The binder, a nanobody, covers a patch of its target made of neighboring strands and the loops that join them. The patch is mixed: greasy side chains lie close to positive and negative ones, with small glycines between them. The target is a DUF2171 domain-containing protein from Sphingomonadaceae.

Target sequence: MSDDGQTSWPTESGFVRKGMTVIDAEGAVLGVVDRVDGQEVLLAEAGHPFITVSEIDGIDGERILLAPRGDATFGLGAEP

Starting nanobody: QVQLQESGGGLVQAGGSLRLSCAVSGSIFSIVITDWYRQAPGKQRELVASLNSFGYTNYADSVKGRFTITRDNAKNTVYLQMNSLKPEDTAVYYCHADIPLRSNPGRVHQYWGQGTQVTVSS

Modelled complex:
Amino acid sequence: MSDDGQTSWPTESGFVRKGMTVIDAEGAVLGVVDRVDGQEVLLAEAGHPFITVSEIDGIDGERILLAPRGDATFGLGAEP
Amino acid sequence: QVQLQESGGGLVQAGGSLRLSCAVSGSIFSIVITDWYRQAPGKQRELVASLNSFGYTNYADSVKGRFTITRDNAKNTVYLQMNSLKPEDTAVYYCHADIPLRSNPGRVHQYWGQGTQVTVSS
């Protein structure tokens, strides 16, 4: 059973909880956490989207903030 | 222009109650996440309570059972009900929110209020 009633999962980026809002580095709301399965954070959206734990930049309150994507490392203001 | 304005702070005796309000104004699409933070002198700012648009909440352990975050969507106002106040609750309380504007409803921006002082005397 992939969901043993668990609503909080420890990850290397912190505790992820069911219902947290996932927001990418550009401010887009991607969805809410349904569960964590290994390194995948599954979202409660149609099509069963997910993000990976390695994409998490931070967890704060009821939000998960994702790291910047793409070539942002080649310019002034790039994040690590 | 989105603005967050806190009110309801003040001086209160230990064991008392206060209700903080955070009025959100401006041309907004919705409020996605709202939080209360506090900062006491000489300490780092800490999360007190968080509420998202799906009704999920999170509270700092030090305030669980005493503080309640709520939201009135019709008034675009967020509340923090603070009961059984203790001197260690003394701090400046800040409202914070993730809000998409009507001009770009798919992208949130973060906004902070200016803070309201809560002082709990023994």
């Amino acid at each position: 059973m992939s969901d043993d009633g668990q609503t909080s999962w420890p990850t290397e980026s912190g505790f992820v909880r069911k219902g947290m809002t996932v927001i990418d580095a550009e401010g887009a709301v991607l969805g809410v956490v349904d569960r964590v399965d290994g390194q995948e954070v599954l979202l409660a959206e149609a099509g069963h989207p997910f993000i990976t734990v390695s994409e998490i930049d931070g967890i704060d309150g009821e939000r998960i903030l994702l790291a910047p994507r793409g070539d942002a490392t080649f310019g002034l203001g790039a994040e690590p | 222009q989105v603005q967050l304005q806190e009110s309801g702070g003040g001086l209160v005796q230990a064991g008392g109650s206060l209700r903080l309000s955070c009025a959100v104004s401006g041309s907004i699409f919705s409020i996605v996440i709202t939080d209360w933070y506090r900062q006491a002198p000489g300490k780092q700012r800490e999360l007190v309570a968080s509420l998202n648009s799906f009704g999920y909440t999170n509270y700092a352990d030090s305030v669980k059972g005493r503080f309640t975050i709520t939201r009135d969507n019709a008034k675009n106002t967020v509340y923090l009900q603070m009961n059984s106040l203790k001197p260690e609750d003394t701090a400046v309380y800040y409202c914070h929110a993730d809000i998409p504007l009507r001009s770009n409803p798919g992208r949130v921006h973060q906004y902070w209020g200016q803070g309201t002082q809560v002082t709990v005397s023994s």

Residues are numbered sequentially along each chain shown. On the target, T21, I23, V32 and R63 lie in strands, while K18, E26, G27, V29, G61 and E62 lie in loops. The binder meets them with all three of its CDR loops. Its D35 and D98 both form salt bridges with the target's R63, and its V108 reaches I23.

Every structure and every outcome here comes from a computer model, not a measurement, so real experiments could show something different. Each mutant is compared with the parent, the best design so far.

## Mutant 1: V108I

Problem: V108, in the binder's CDR3, packs against I23 and G27 of the target and shares a backbone-to-backbone hydrogen bond with G27. The mutation adds one carbon to a greasy side chain. Frankly, is V108I bad news for binding?

Solution: Yes, binding is predicted to suffer, and the parent stays. The model settles on no reliable placement for I108, so there are no new contacts to read. Perhaps there is little spare room for a larger side chain.

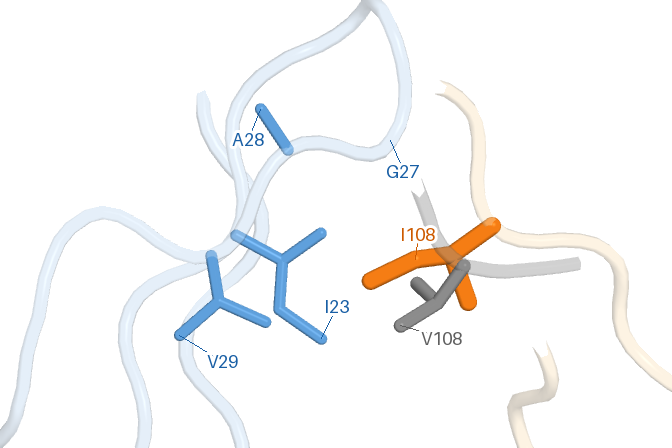
V108I, with the old side chain in gray, the new one in orange and target residues I23, G27, A28 and V29 in blue. Each close-up shows one of several predicted models, with close polar atoms joined by dashes; some don't hold up in repeat predictions, and the text doesn't count them.

## Mutant 2: N58P

Problem: N58, in CDR2, rests on R17 and E62 of the target. Proline is rigid and has no polar group on its side chain. Is N58P likely to be harmful to binding?

Solution: Yes, likely harmful, by the model's estimate. The parent keeps N58. P58 has no dependable modelled position. A plausible reason is that proline offers nothing polar to two charged neighbors.

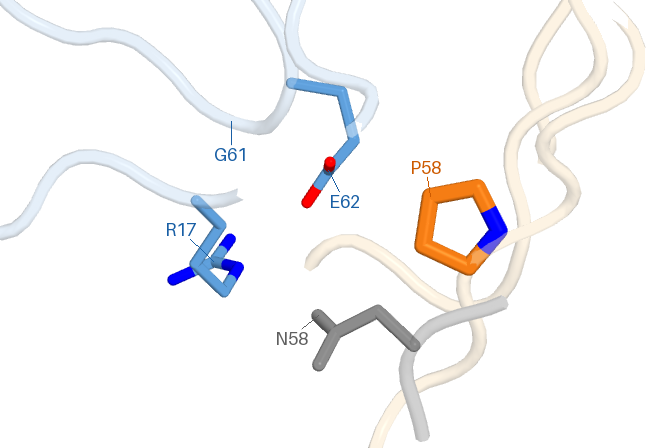
N58P beside target residues R17, G61 and E62.

## Mutant 3: Y56F

Problem: Y56, in CDR2, lies against K18 and G19 of the target. Phenylalanine keeps the ring and drops the hydroxyl. Is it true, as a colleague thinks, that the Y56F mutant binds more poorly than the parent?

Solution: No, binding is predicted to be comparable, and the parent is unchanged. F56 still packs on K18 and G19. The ring probably does most of the work here, with the hydroxyl adding little.

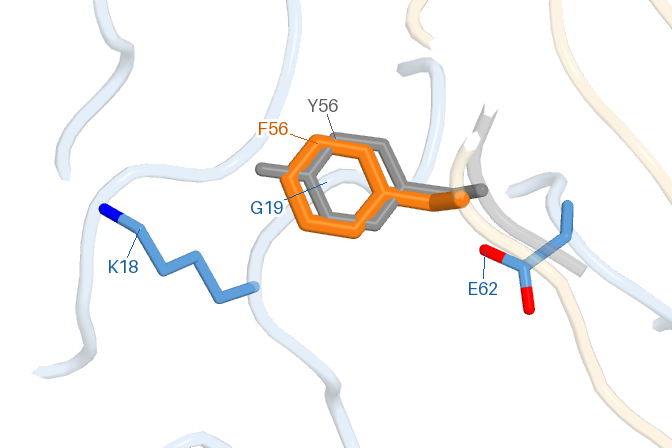
Y56F beside target residues K18, G19 and E62.

## Mutant 4: S50H

Problem: S50, in CDR2, is a small residue that packs on G61 and E62 of the target, and its side chain hydrogen-bonds to the backbone of E62. If the parent acquires S50H, which direction would binding move?

Solution: Downward, most likely, according to the model. S50 remains. No trustworthy placement emerges for H50. Histidine is much bulkier than serine, which may be too much for this close contact.

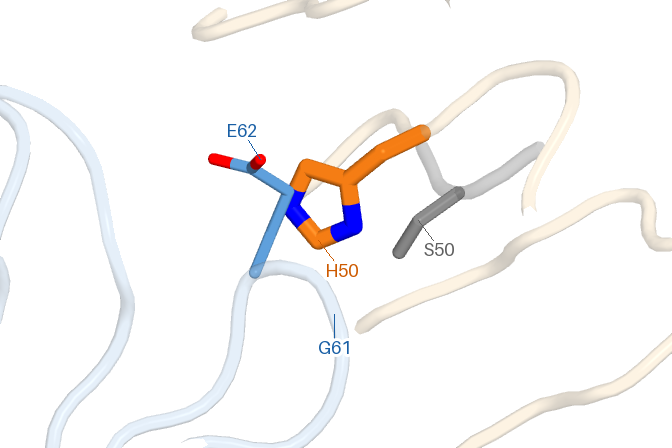
S50H beside target residues G61 and E62.

## Mutant 5: I33D with Y56K

Problem: This mutant carries two mutations. I33, in CDR1, packs on T21 and R63 of the target, and Y56 packs on K18 and G19. The first swaps a greasy side chain for a negative one, the second an aromatic ring for a positive chain. Is the pair bad news for binding?

Solution: Yes, the prediction is weaker binding, and neither mutation is kept. Neither new residue is placed reliably. K56 would bring a positive charge near K18, which may hurt, but the two mutations cannot be judged separately.

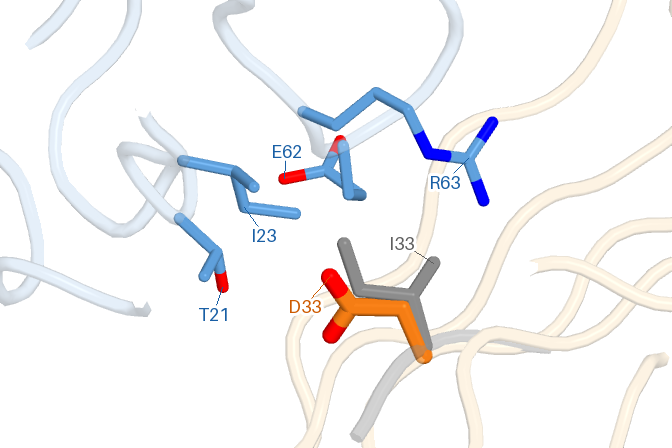
I33D laid onto the parent's pose, beside target residues T21, I23, E62 and R63.

## Mutant 6: G106Q

Problem: G106, in CDR3, only grazes G27, A28 and V29 of the target. Glutamine gives this position a long polar side chain. Is G106Q likely to be harmful to binding?

Solution: No, likely neutral in the model's view, so the parent carries on with G106. Q106 gains a backbone-to-backbone hydrogen bond with V29, while nearby V108 loses its packing on G27. The gain and the loss may roughly cancel.

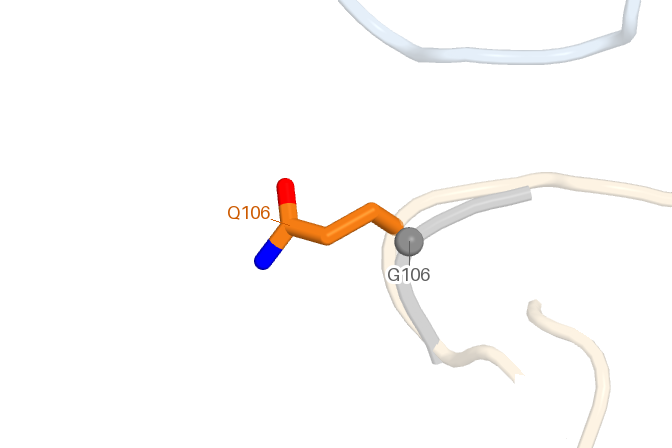
G106Q, with no target residue close enough to be drawn.

## Mutant 7: N104G

Problem: N104 also sits in CDR3, but it has no lasting contact with the target. Glycine removes its side chain altogether. A colleague thinks the N104G mutant binds more poorly than the parent. Is that so?

Solution: Yes, the model sides with the colleague, and N104 stays. G104 has no dependable position. The contacts do not explain the loss; one possibility is that glycine, the most flexible residue, loosens the loop.

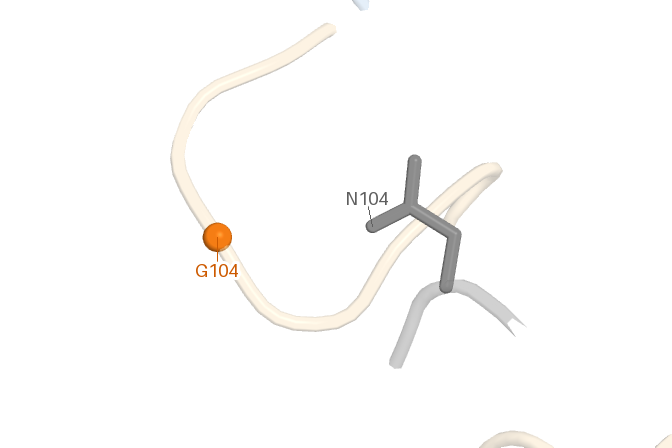
N104G laid onto the parent's pose, with no target residue close enough to be drawn.

## Mutant 8: S50K

Problem: Back at S50, which touches G61 and E62 of the target, the new side chain is now long and positive. E62 is negative, so attraction is conceivable. Suppose the parent acquires S50K: which way would binding move?

Solution: Downward, most likely, on the model's reckoning. The parent holds on to S50. K50 finds no clear placement, so no bond with E62 can be claimed. Like histidine, lysine is far larger than serine, and size may outweigh charge here.

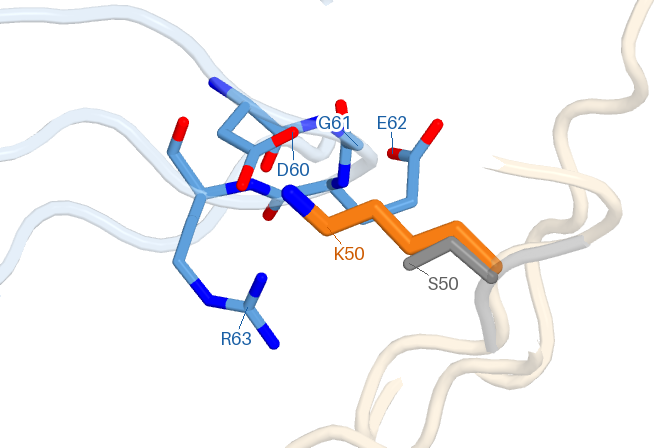
S50K laid onto the parent's pose, beside target residues D60, G61, E62 and R63.

## Mutant 9: D98E

Problem: D98, in CDR3, forms a salt bridge with the target's R63. Glutamate keeps the negative charge but is one carbon longer. Is D98E bad news for binding?

Solution: Yes, binding is predicted to weaken, and D98 is retained. E98 has no reliable modelled position. Charge alone seems not to be enough; the shorter acid probably suits the space better.

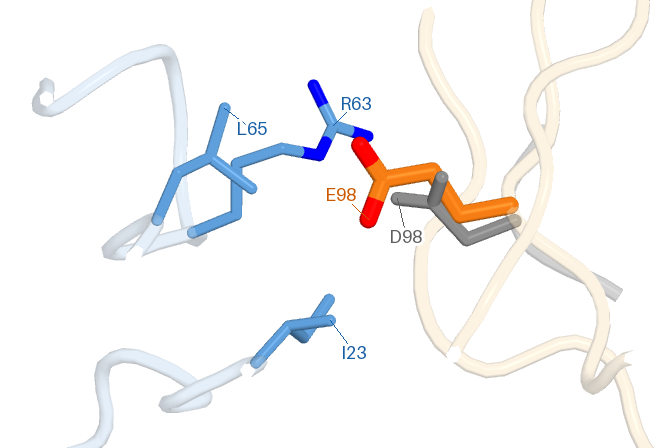
D98E laid onto the parent's pose, beside target residues I23, R63 and L65.

## Mutant 10: D35S with N52H

Problem: Two mutations come together again. D35, in CDR1, makes the other salt bridge with the target's R63. N52, in CDR2, hydrogen-bonds to T21 and to the backbone of G19. Is the combination likely to be harmful to binding?

Solution: Yes, likely harmful, the model suggests, so both old residues stay. Neither S35 nor H52 is placed with confidence. Serine has no charge to offer R63, which may account for part of the loss, but the share of each mutation is unknown.

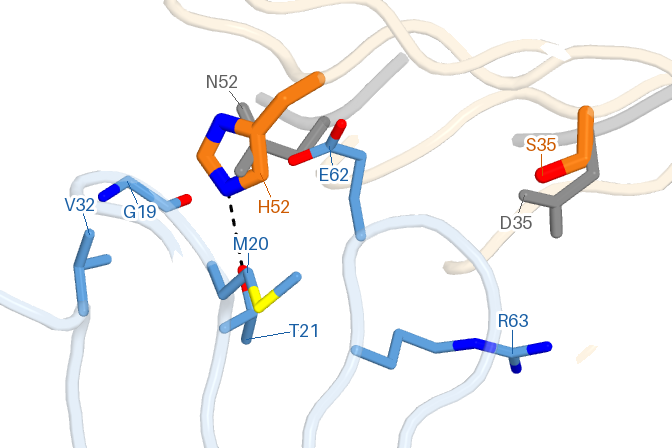
N52H and D35S beside target residues G19, M20, T21, V32, E62 and R63.

## Mutant 11: S30R with F54W

Problem: S30, in CDR1, has no steady contact with the target. F54, in CDR2, packs on V32. One mutation brings a long positive chain, the other a larger aromatic one. Would a colleague be right to expect this mutant to bind more poorly than the parent?

Solution: No, it is predicted to bind more strongly, and the new parent carries both S30R and F54W. W54 packs on T21, G31 and V32, while R30 still lacks a steady contact. S50 loses its hydrogen bond to the backbone of E62. The broader tryptophan ring is a likely contributor, though the pair was not separated.

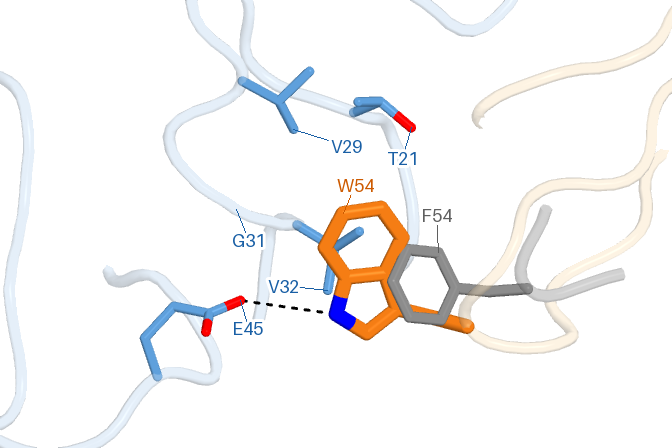
F54W beside target residues T21, V29, G31, V32 and E45.

## Mutant 12: Q110Y

Problem: Q110, near the end of CDR3, makes only slight contact with R63 of the target. Tyrosine puts a large aromatic ring there. If the parent acquires Q110Y, where does binding go?

Solution: Upward, most likely, in the model's ranking, and Q110Y joins the parent. Y110 comes near I23, R63 and L65, though only lightly. Meanwhile R107 loses its contacts with E26 and G27, so the contact list does not fully explain the gain. The ring may simply suit a partly greasy neighborhood.

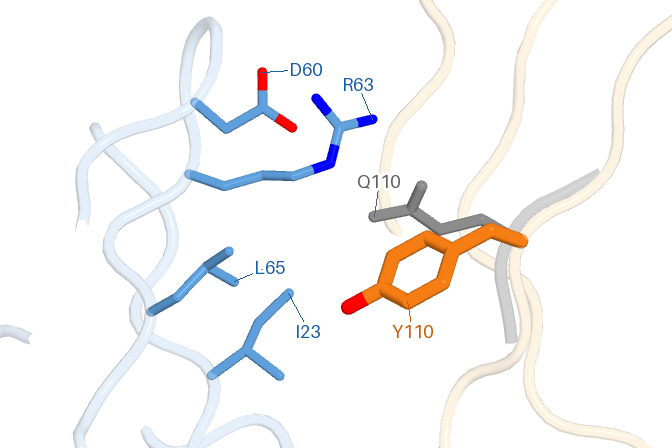
Q110Y beside target residues I23, D60, R63 and L65.

## Mutant 13: N52H with Y56F

Problem: N52 hydrogen-bonds to T21 and to the backbone of G19, and Y56 packs on K18 and G19. Both mutations have appeared before, Y56F alone and N52H in a different pair. Is this pairing bad news for binding?

Solution: Yes, binding is predicted to suffer badly, and the parent is untouched. Neither H52 nor F56 has a dependable placement. Since Y56F alone looked neutral in an earlier parent, N52H is the likelier culprit, perhaps because histidine cannot replace asparagine's hydrogen bonds. The pair itself does not prove it.

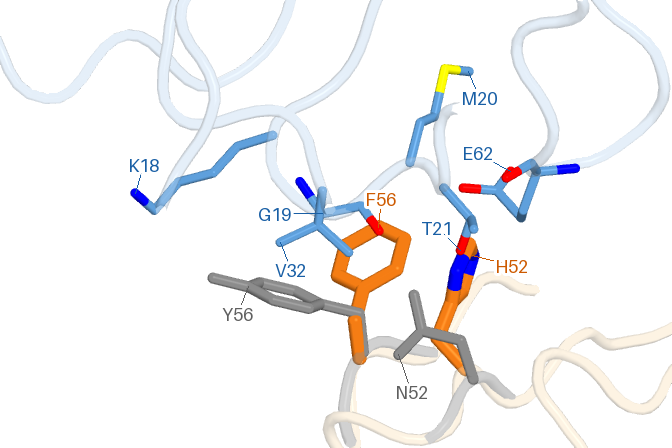
N52H and Y56F laid onto the parent's pose, beside target residues K18, G19, M20, T21, V32 and E62.

## Mutant 14: R30H

Problem: R30, which arrived with W54, now just grazes V29 of the target. Histidine is shorter and less strongly charged. Is R30H likely to be harmful to binding?

Solution: No, likely neutral, the model indicates, and the parent keeps R30. H30 makes no steady contact with the target. A residue that touches so little probably has little to lose.

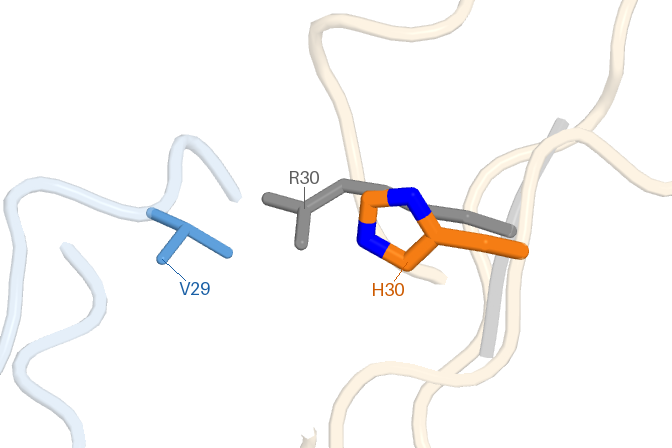
R30H beside target residue V29.

## Mutant 15: I33F with D98T

Problem: I33 packs on T21 and R63 of the target, and D98 both packs on R63 and forms a salt bridge with it. The mutations bring a bulky ring and an uncharged side chain. Does this mutant bind more poorly than the parent, as a colleague believes?

Solution: Yes, the colleague is right as far as the model can tell, and by a large margin. Both mutations are dropped. F33 and T98 have no reliable placement. Threonine cannot supply the negative charge that faces R63, a probable cost, though I33F may also contribute.

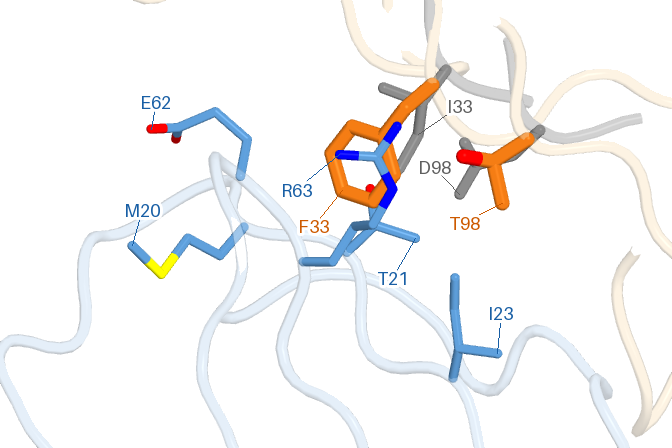
I33F and D98T laid onto the parent's pose, beside target residues M20, T21, I23, E62 and R63.

## Mutant 16: V108L

Problem: V108 still packs on I23 and G27 of the target and shares its backbone hydrogen bond with G27. Leucine is greasy too, but larger and differently branched. Should the parent acquire V108L, which direction would binding move?

Solution: Downward, most likely, and the predicted drop is large. V108 stays. L108 keeps I23 and the backbone bond but packs on V29 instead of G27. Elsewhere, N58 gains contacts with R17 and a backbone hydrogen bond to E62, while W54 loses G31 and D98 loses its packing on R63. Leucine's extra size may disturb the fit, though these mixed changes do not settle the matter.

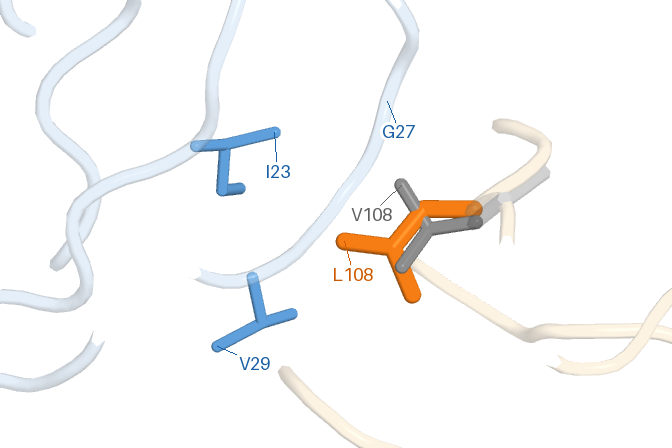
V108L beside target residues I23, G27 and V29.

## Mutant 17: V108A

Problem: The same valine, with the same contacts to I23 and G27, is now cut down to a much smaller side chain. Is V108A bad news for binding?

Solution: Yes, binding is predicted to fall sharply, so the parent keeps its valine. A108 has no confident position. Alanine probably leaves too little greasy surface to cover I23.

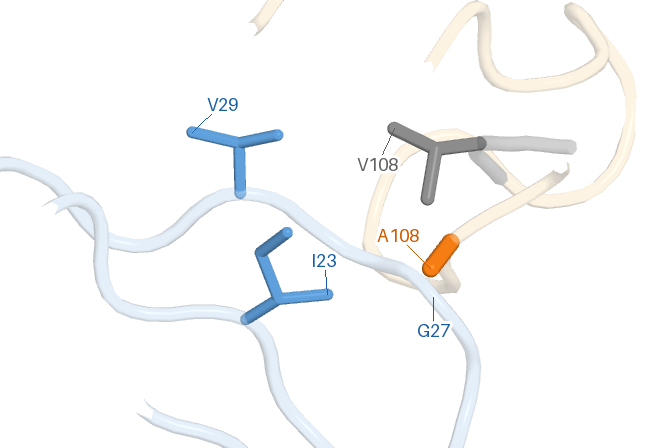
V108A laid onto the parent's pose, beside target residues I23, G27 and V29.

## Mutant 18: N58Y

Problem: In the current parent, N58 packs on E62 of the target and hydrogen-bonds to it. Tyrosine offers a broad ring that still carries a hydroxyl. Is N58Y likely to be harmful to binding?

Solution: No, likely beneficial according to the model, and N58Y is carried forward. Y58 packs on both R17 and E62, although the hydrogen bond is no longer seen. R107 also regains its packing on E26 and its hydrogen bond to that residue's backbone. The larger ring probably covers more of the surface than asparagine did.

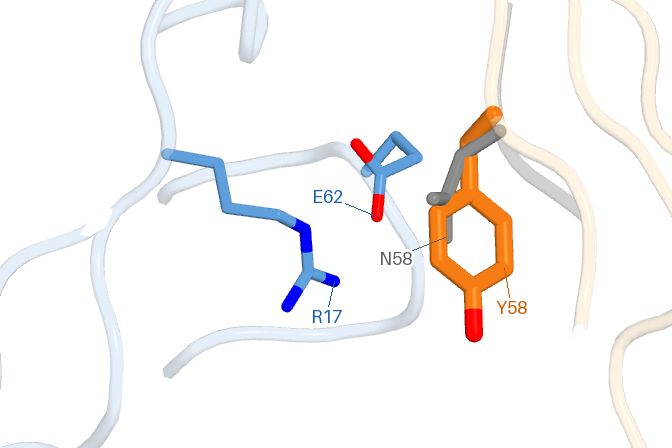
N58Y beside target residues R17 and E62.

## What this target wants from a binder

The overall best is this last mutant, which carries S30R, F54W, N58Y and Q110Y. It is predicted to bind far better than the starting nanobody, with moderate confidence in the modelled interface.

Final design: QVQLQESGGGLVQAGGSLRLSCAVSGSIFRIVITDWYRQAPGKQRELVASLNSWGYTYYADSVKGRFTITRDNAKNTVYLQMNSLKPEDTAVYYCHADIPLRSNPGRVHYYWGQGTQVTVSS

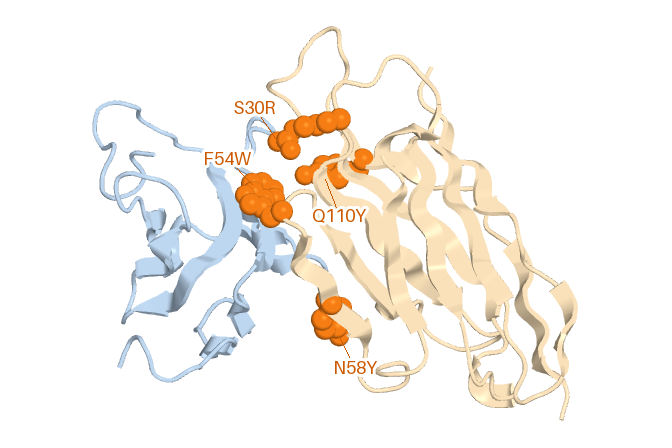
The whole final complex, with the target in pale blue, the binder in pale orange and the side chains that differ from the start as orange spheres.

The predictions favor a negative charge facing the target's R63. D98 looks especially demanding, since even glutamate is predicted to weaken binding. D35 makes a similar salt bridge, but it was only changed alongside N52, so its own weight is less certain. N52 itself seems worth keeping for its hydrogen bonds to G19 and T21: both mutants with N52H did poorly, yet neither isolates it.

Against the target's I23 and G27, position 108 wants valine. Alanine, leucine and isoleucine are all predicted to be worse, which points to a close fit in size. Position 50 favors a small side chain beside G61 and E62, as histidine and lysine both lose ground there.

Broad aromatic rings suit much of the rest. Tyrosine at 58 lies over R17 and E62, and tyrosine at 110 helps for reasons its light contacts only partly show. Tryptophan at 54 covers G31 and V32, though it arrived together with S30R. At 56 a ring over K18 and G19 seems sufficient, with or without the hydroxyl.

Some positions appear forgiving: 106 accepts glutamine, and 30 accepts histidine in place of arginine. Position 104 does not accept glycine, despite having no steady contact with the target. I33 is best left alone for now, because aspartate and phenylalanine were tried there only in losing pairs. Above all, the predictions advise against proline at 58, bulk at 50 and any loss of the acids that face R63.